# Editing a nanobody against human HMCES

The starting design was a 123-residue nanobody that sat against human HMCES, an abasic site processing protein, mainly through CDR2 and CDR3.

Target sequence: CGRTSCHLPRDVLTRACAYQDRRGQQRLPEWRDPDKYCPSYNKSPQSNSPVLLSRLHFEKDADSSERIIAPMRWGLVPSWFKESDPSKLQFNTTNCRSDTVMEKRSFKVPLGKGRRCVVLADGFYEWQRCQGTNQRQPYFIYFPQIKTEKSGSIGAADSPENWEKVWDNWRLLTMAGIFDCWEPPEGGDVLYSYTIITVDSCKGLSDIHHRMPAILDGEEAVSKWLDFGEVSTQEALKLIHPTENITFHAVSSVVNNSRNNTPECLAPV

Starting nanobody: EVQLVESGGRLVRTGGSLRLSCAASGFTFSTYAMGWFRQAPGKEREVVAAISWSGGITWHADFVKGRFTISRDNAKNTVYLQMNSLKPEDTAVYYCAARQYQLYDSPKEYDYWGQGTQVTVSS

The two are predicted to dock like this:
């Protein structure tokens, strides 16, 4: 998983993240660093995307079931990294394989500190290799959506009415992530960065790609992954598995260029 | 204290019409999606119709095919179900339910529930 769409305006995104805390209280996640949120139909590694994490990471004695939403850099920068420029990291931390997560120091250490997050997206892209050519067919992959009456077309952006009918009720994709906090050696703000955990693809996606993000399907899974105060690492890792509750459609090659940020990136072809 | 109170259920003849109302209190109604559900004896509770927090998005089950219409009035904190061309199969207890912002077609997604109102359609 190396490309996502996360294009919702902040207010729409926040409403899509409404949740209940452990006491049953209705809440919206509280934003940190909202100015770093850069919505786009075409997010790539090193860009910022919003993640959910427990309030307990920021506030002593906070209720660990309460959620913060914050933009973080895609591509985990380990807390022990010594260079001044994160682009000099000599290994790829865009994804973390579930079968080796406890063997890789870059992921094991922050996971042991409870640094679990939920990575938010409209959905993700994968490229299918076509037999007999060098060409690859991109697909947009997302949770199944309720078909509402007079829905606009996915990928149409002709009018606010059409956009709103598709996206105001969109079920966000929720992926399991690990984050870390890096203090630049020359000073400055702490860098928050994340990796997306991957698993073997479910049968429904195996013809597209052999790996998929670890998807947290439903509020119980999301709550348990986030709640490092009440849910141990060992119990949390039981949530990491493929899901068949996923759908997709082919998209045009417009998405191939990561500079293209238009609804055409995810429009069905 | 959250309360959802349904009203309007009664006995009607086949082909008749009813309008159900659900009055909400104890939460900010305009930030909640609302749904109507029904449960007949011996059957599971099923979604009939749902409406998003703003009223801009609606969903109706296929079995009501243009016969029922969900609507809301945020000024009165009330959601409605207009039921036309009623059939004996529509006999059930009708419940309203609420969850924040987005509508869903499954009872498990809704957090607050009313006590229900009985609708009976005679042949």
């Amino acid at each position: 998983c190396g490309r996502t769409s996360c294009h919702l305006p902040r207010d729409v995104l926040t409403r899509a993240c409404a949740y209940q805390d452990r006491r049953g209280q209705q809440r919206l996640p509280e934003w940190r660093d909202p100015d770093k949120y850069c919505p786009s139909y075409n997010k790539s590694p090193q860009s910022n995307s919003p993640v959910l994490l427990s309030r307990l990471h920021f506030e002593k004695d906070a209720d660990s079931s309460e959620r913060i939403i914050a933009p973080m850099r895609w591509g985990l920068v380990p807390s022990w990294f010594k260079e001044s420029d994160p682009s000099k990291l000599q290994f790829n931390t865009t994804n973390c394989r579930s079968d080796t997560v406890m063997e890789k120091r870059s992921f094991k250490v922050p996971l042991g500190k409870g640094r679990r997050c939920v990575v938010l997206a409209d959905g993700f892209y994968e490229w299918q290799r076509c037999q007999g050519t060098n060409q690859r067919q991109p697909y947009f992959i997302y949770f199944p959506q309720i078909k509402t009456e007079k829905s606009g077309s996915i990928g149409a952006a002709d009018s606010p009415e059409n956009w709103e009918k598709v996206w105001d009720n969109w079920r966000l994709l929720t992926m399991a992530g690990i984050f870390d906090c890096w203090e630049p050696p020359e000073g400055g703000d702490v860098l928050y960065s994340y990796t997306i955990i991957t698993v073997d693809s479910c049968k429904g996606l195996s013809d597209i790609h052999h790996r998929m993000p670890a998807i947290l399907d439903g509020e119980e899974a999301v709550s348990k992954w986030l709640d490092f105060g009440e849910v141990s690492t060992q119990e949390a890792l039981k949530l990491i598995h493929p899901t068949e509750n996923i759908t997709f459609h082919a998209v045009s090659s417009v998405v191939n260029n990561s500079r293209n940020n238009t609804p055409e990136c995810l429009a069905p072809v | 204290e959250v309360q959802l109170v349904e009203s309007g259920g009664r006995l009607v003849r086949t082909g008749g019409s009813l309008r159900l109302s659900c009055a909400a209190s104890g939460f900010t109604f305009s930030t909640y999606a609302m749904g109507w559900f029904r449960q007949a004896p011996g059957k599971e509770r099923e979604v009939v119709a749902a409406i998003s927090w703003s009223g801009g998005i609606t969903w109706h089950a296929d079995f009501v095919k243009g016969r029922f219409t969900i609507s809301r009035d945020n000024a009165k904190n009330t959601v409605y179900l207009q039921m036309n061309s009623l059939k004996p199969e529509d006999t059930a207890v009708y419940y309203c339910a609420a969850r924040q912002y987005q509508l869903y077609d499954s009872p498990k997604e809704y957090d607050y529930w009313g006590q229900g109102t009985q609708v009976t359609v005679s042949s």

Numbering runs sequentially along each chain, without an antibody scheme. CDR3 stretched from target Q20 and Q26 to target I146 and N169, while CDR2 leaned on target R15 and paired backbones with target E149. All structures and outcomes here were computed, so treat them as plausible estimates rather than measurements.

## CDR3 and its neighbours

Round 1 was S54->H/Q100->S/L103->F. S54 had no steady contact, Q100 lay against target A18 and Q26, and L103 touched target I146 while its backbone hydrogen-bonded to target N169. In this variant, predicted binding was about as strong as in the parent sequence, meaning the best design so far, so the edits were dropped. H54 hydrogen-bonded to target E164 and D168 and F103 added packing against target N169, but S100 only grazed its partners. Gains and losses may have cancelled.

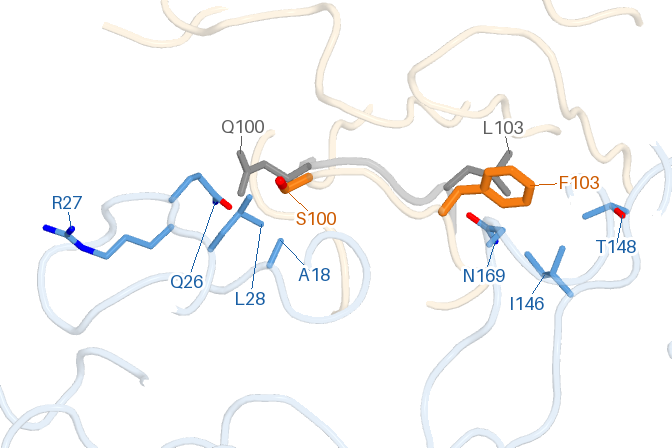
L103->F and Q100->S, with old side chains gray, new ones orange, and target residues including A18, Q26, I146 and N169 blue. These views use one predicted model apiece and draw its polar contacts as dashes; a bond that most other predictions lack is treated as absent in the text.

Round 2 tried Q100->S/Q102->R. Q100 touched target A18 and Q26; Q102 nestled against target A16 and N169 and bonded to the target W170 backbone. The pair was predicted to make a poorer binder than the parent sequence. S100 hydrogen-bonded to target Q26, and R102 kept glutamine's contacts while adding a bond to the target A16 backbone, so the contacts did not readily explain the decline.

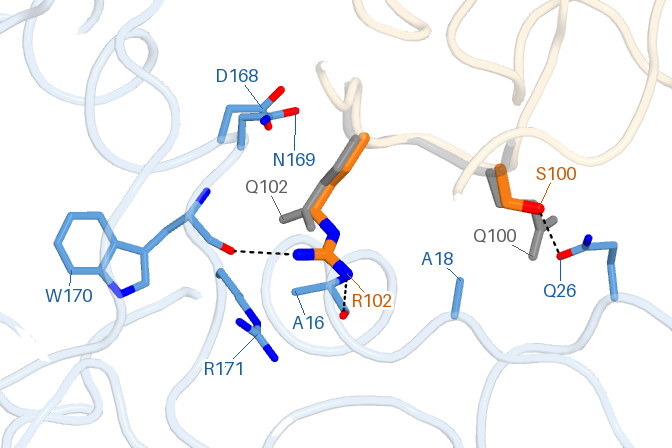
Q102->R and Q100->S beside target A16, Q26, N169 and W170.

Round 3 made the single edit L103->I, at the contact with target I146 and N169. The model said this left the interface intact, and leucine stayed. Isoleucine made the same contacts, suggesting that either aliphatic shape suited this hydrophobic spot.

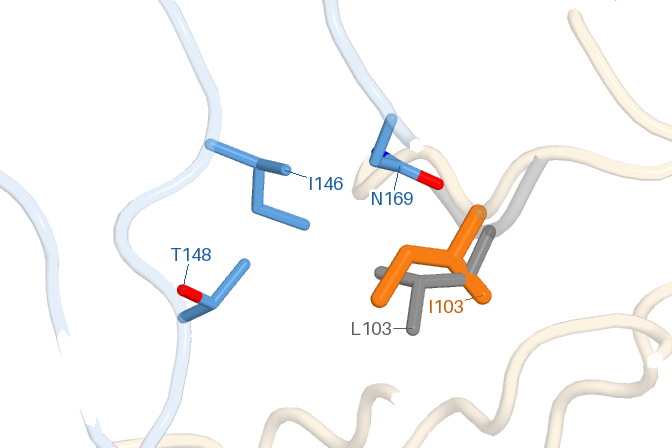
L103->I with target I146, T148 and N169.

Round 4, S106->R/K108->T, changed residues without steady target contacts. Modelled binding matched the parent sequence, which was retained. R106 merely brushed target N245 and T108 found no partner, so moving the positive charge apparently accomplished little here.

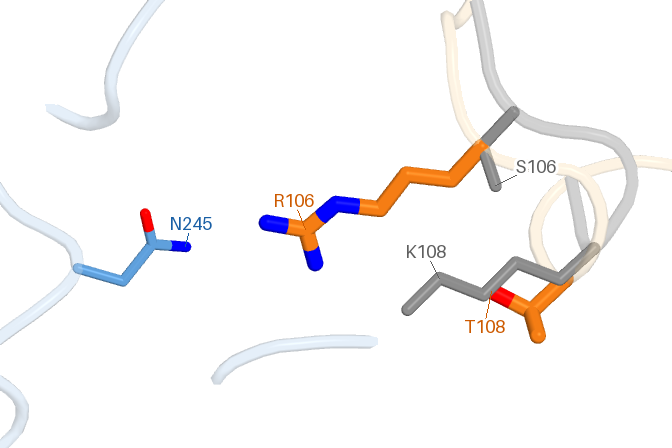
S106->R and K108->T, shown with target N245.

Round 5 combined R99->K/Q100->V/L103->F. R99 had no steady partner, whereas Q100 touched target A18 and Q26, and L103 target I146 and N169. The result was predicted to be a far poorer binder, and it could not be placed reliably. F103 had been tolerated in round 1, which cast suspicion on K99 or V100, perhaps through altered loop shape.

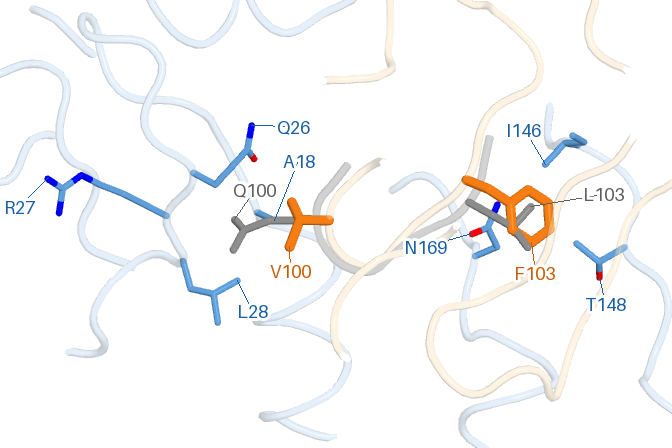
L103->F and Q100->V, shown with target A18, Q26, I146 and N169.

## The CDR2 and CDR3 flanks

Round 6 was W59->Y/D105->S/D111->N. W59 and D105 both touched target I146, while D111 rested on target Q20 and hydrogen-bonded to target Q26. The model said the edits strengthened the interface, and this became the parent sequence. Y59 still met target I146, S105 only skimmed it, and N111 hydrogen-bonded to both glutamines. An amide can donate as well as accept hydrogen bonds, which may have helped, as might shedding negative charge, but no edit was tested alone.

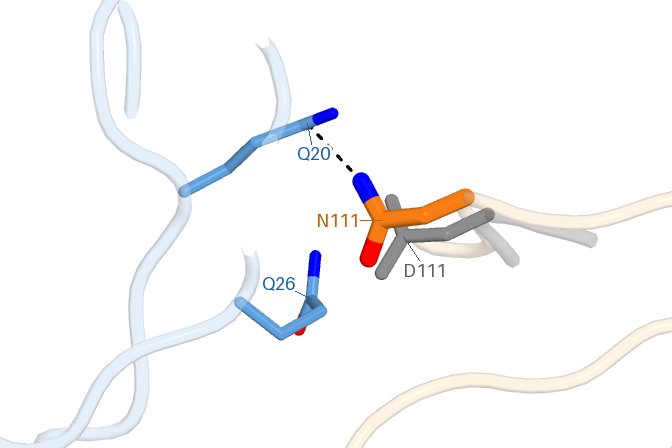
D111->N beside target Q20 and Q26.

Round 7 tried Y32->T/R99->L/Q102->W/N111->S. Y32 touched target Q26, R99 grazed target A18, Q102 engaged target A16, N169 and W170, and N111 bonded to target Q20 and Q26. In this variant, predicted binding was far weaker than in the parent sequence, with no trustworthy pose. Tryptophan may have been too bulky at 102, though any of the edits could have contributed.

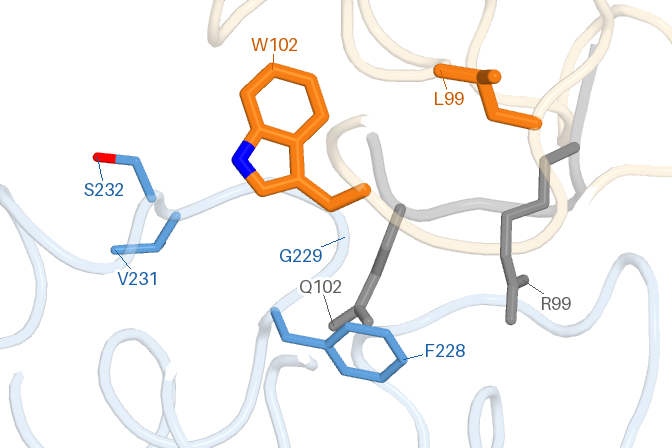
Q102->W and R99->L with target F228, G229, V231 and S232, the parent binder overlaid on the variant's pose.

Round 8 made S54->K/T58->R/Q102->E/L103->A/N111->H. S54 brushed target D168, T58 paired backbones with target E149, Q102 and L103 both engaged target N169, and N111 held target Q20 and Q26. Against the parent sequence, this was predicted to give a much poorer binder, whose position was uncertain. Plausible costs included lost hydrophobic bulk at 103 and a glutamate at 102 unable to donate hydrogen bonds.

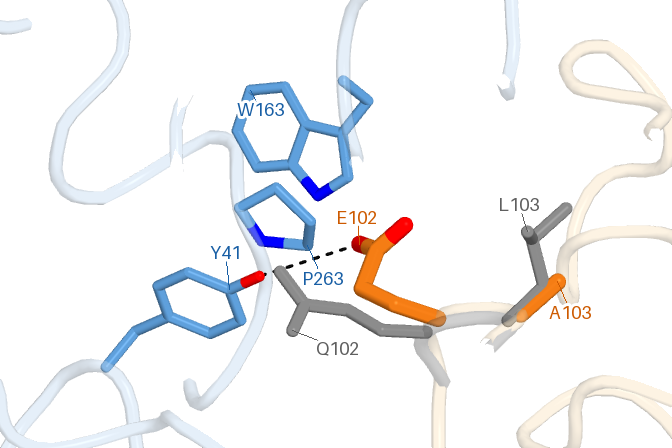
Q102->E and L103->A with target Y41, W163 and P263, the parent binder superimposed on the variant's pose.

## Around target R15, A18 and D168

Round 9 was T28->D/S54->H/Q100->P/L103->F/E109->D. T28 and E109 lacked steady contacts, S54 grazed target D168, Q100 touched target Q26, and L103 met target I146 and N169. The model said the interface strengthened slightly, and all five edits were carried forward.

H54 hydrogen-bonded to target D168, P100 regained the target A18 contact lost in round 6, and F103 spread across target I146, T148 and N169. D28 stayed unengaged and D109 just reached target R171. Binder Y32 gained a hydrogen bond to target Q26 as N111 lost its own. Since H54 and F103 had brought no net gain alongside S100, proline may have helped by stiffening the loop, although other residues differed too.

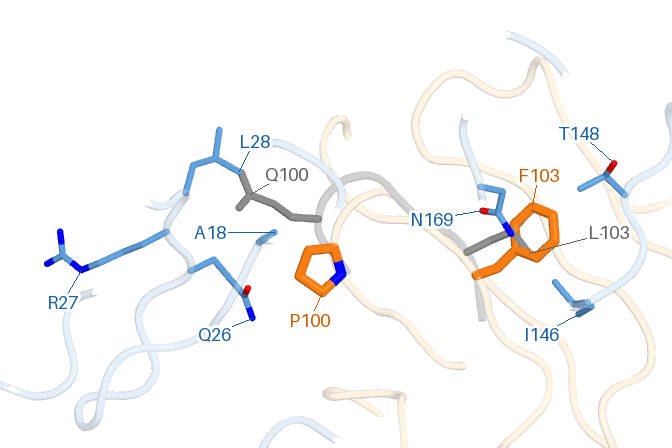
L103->F and Q100->P with target A18, Q26, I146, T148 and N169.

Round 10 tried W53->Q/P100->R/Y104->E. W53 lay against target R15, P100 against target A18 and Q26, and Y104 by now against target R171. Computed binding was far weaker than in the parent sequence, and no dependable pose emerged. Aromatic rings pack well against arginine, so losing them was a possible cause, inseparable here from losing the proline.

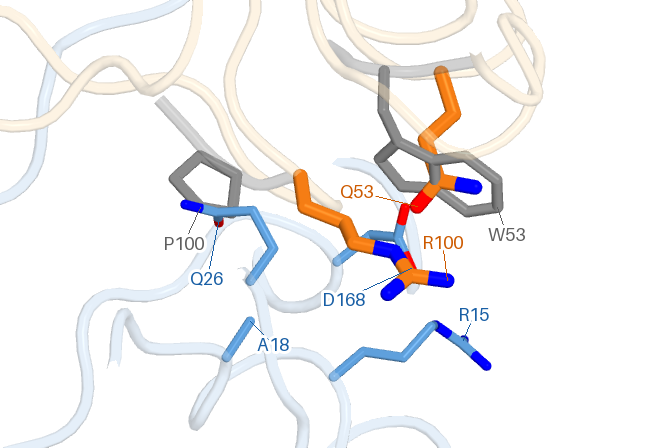
P100->R and W53->Q, shown with target R15, A18, Q26 and D168.

## The target I146 to E149 loop and its surroundings

Round 11 made S52->A/S105->D/N111->S. S52 had no steady contact, S105 touched target I146, and N111 bonded to target Q20. The binder was predicted to be essentially unchanged, so the parent sequence stood. A52 remained unengaged, D105 kept the contact with target I146, and S111 hardly reached target Q20 or Q26. The N111 hydrogen bond therefore seemed dispensable in this background.

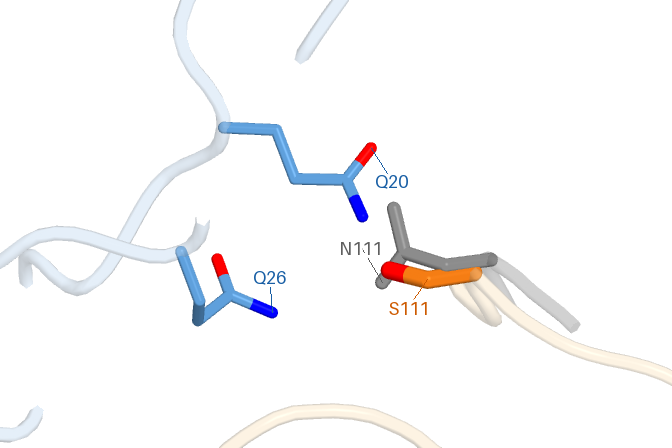
N111->S beside target Q20 and Q26.

Round 12 was T58->Y/Q102->M/F103->Q/Y112->L. T58 bonded to target E149, Q102 to the backbone of target D168 and W170, and Y112 to target Q20, while F103 covered target I146, T148 and N169. The model said this greatly weakened the interface, and it offered no convincing placement. Removing hydrogen-bonding groups while making 103 polar probably mismatched several sites at once.

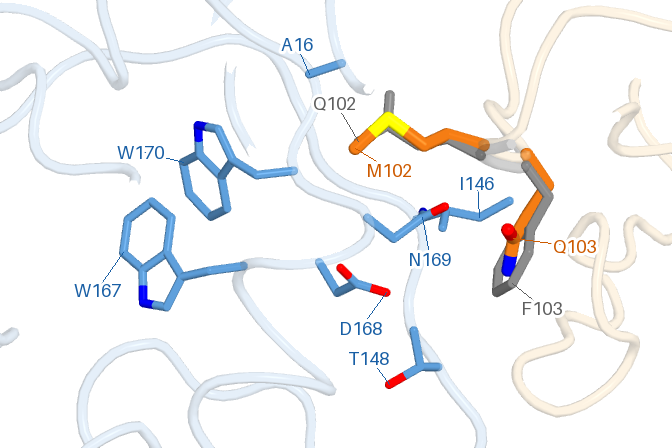
Q102->M and F103->Q, shown with target A16, I146, D168, N169 and W170.

Round 13 tried G35->A/S52->A/S105->D. Of these, only S105 had a steady partner, target I146. Expected binding was about as strong as in the parent sequence, and the edits were not kept. Neither alanine engaged the target, and D105 touched the same isoleucine. Restoring aspartate had again cost nothing apparent, hinting that round 6 owed more to Y59 or N111.

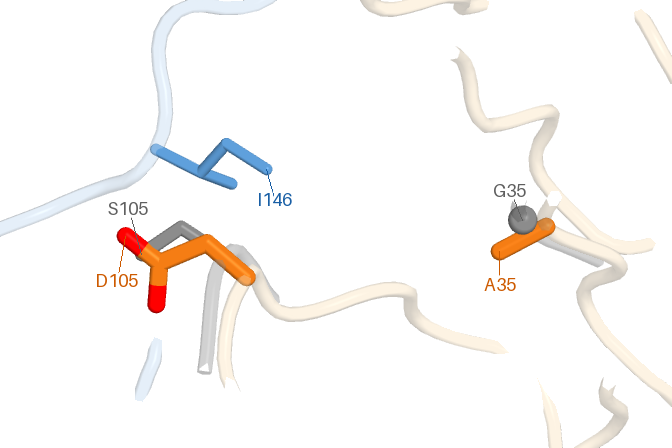
S105->D and G35->A, shown with target I146.

Round 14 combined T58->E/F103->I/S106->R/K108->S. T58 bonded to target E149, F103 covered target I146, T148 and N169, S106 had no steady partner, and K108 by now formed a salt bridge with target D217. The edits were predicted to make a better binder, which became the parent sequence.

E58 kept the backbone pairing, and I103 kept target I146, T148 and the backbone bond to target N169. With S108 disengaged, R106 took over the salt bridge, despite lying near the positive target R171. It may have been better placed for that bridge, but R106 and I103 had each appeared earlier without a gain, so the benefit could have depended on the combination or background.

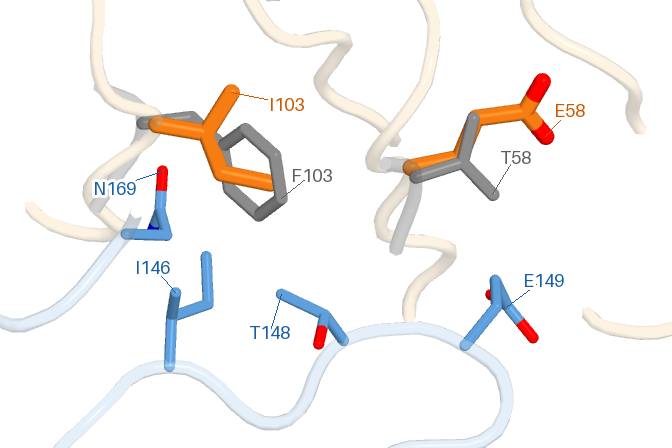
F103->I and T58->E with target I146, T148, E149 and N169.

## The whole interface

The round 14 design was the overall best, with a confidently modelled interface and far better predicted binding than the start. It carried T28->D/S54->H/T58->E/W59->Y/Q100->P/L103->I/D105->S/S106->R/K108->S/E109->D/D111->N.

Final sequence: EVQLVESGGRLVRTGGSLRLSCAASGFDFSTYAMGWFRQAPGKEREVVAAISWHGGIEYHADFVKGRFTISRDNAKNTVYLQMNSLKPEDTAVYYCAARPYQIYSRPSDYNYWGQGTQVTVSS

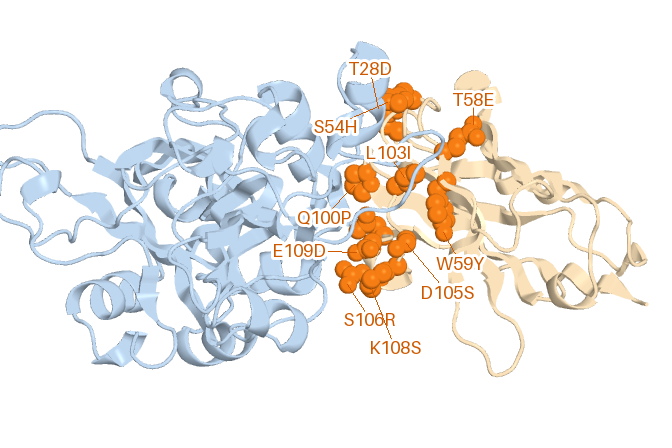
The final complex, with the target pale blue, the binder pale orange and side chains differing from the start as orange spheres.

The predictions favored a CDR3 with glutamine at 102, bonding to the backbone of target D168 and W170, and a sizeable hydrophobic residue at 103 against target I146, where leucine, isoleucine and phenylalanine all served. Around these, the best model placed aromatic W53 and Y101 on target R15, Y104 on target R171, Y59 on target I146, and compact P100 on target A18 and Q26.

At the polar edges, they favored neutral hydrogen-bonding residues at binder 32, 111 and 112 near target Q20 and Q26, histidine at 54 facing target D168, backbone pairing from 58 to target E149, and a positive side chain reaching target D217. Binder positions 52 and 105 tolerated the small swaps tried. The predictions argued against replacing Q102, making 103 tiny or polar, or stripping the aromatics off the target's arginines, though each warning came from variants with several edits.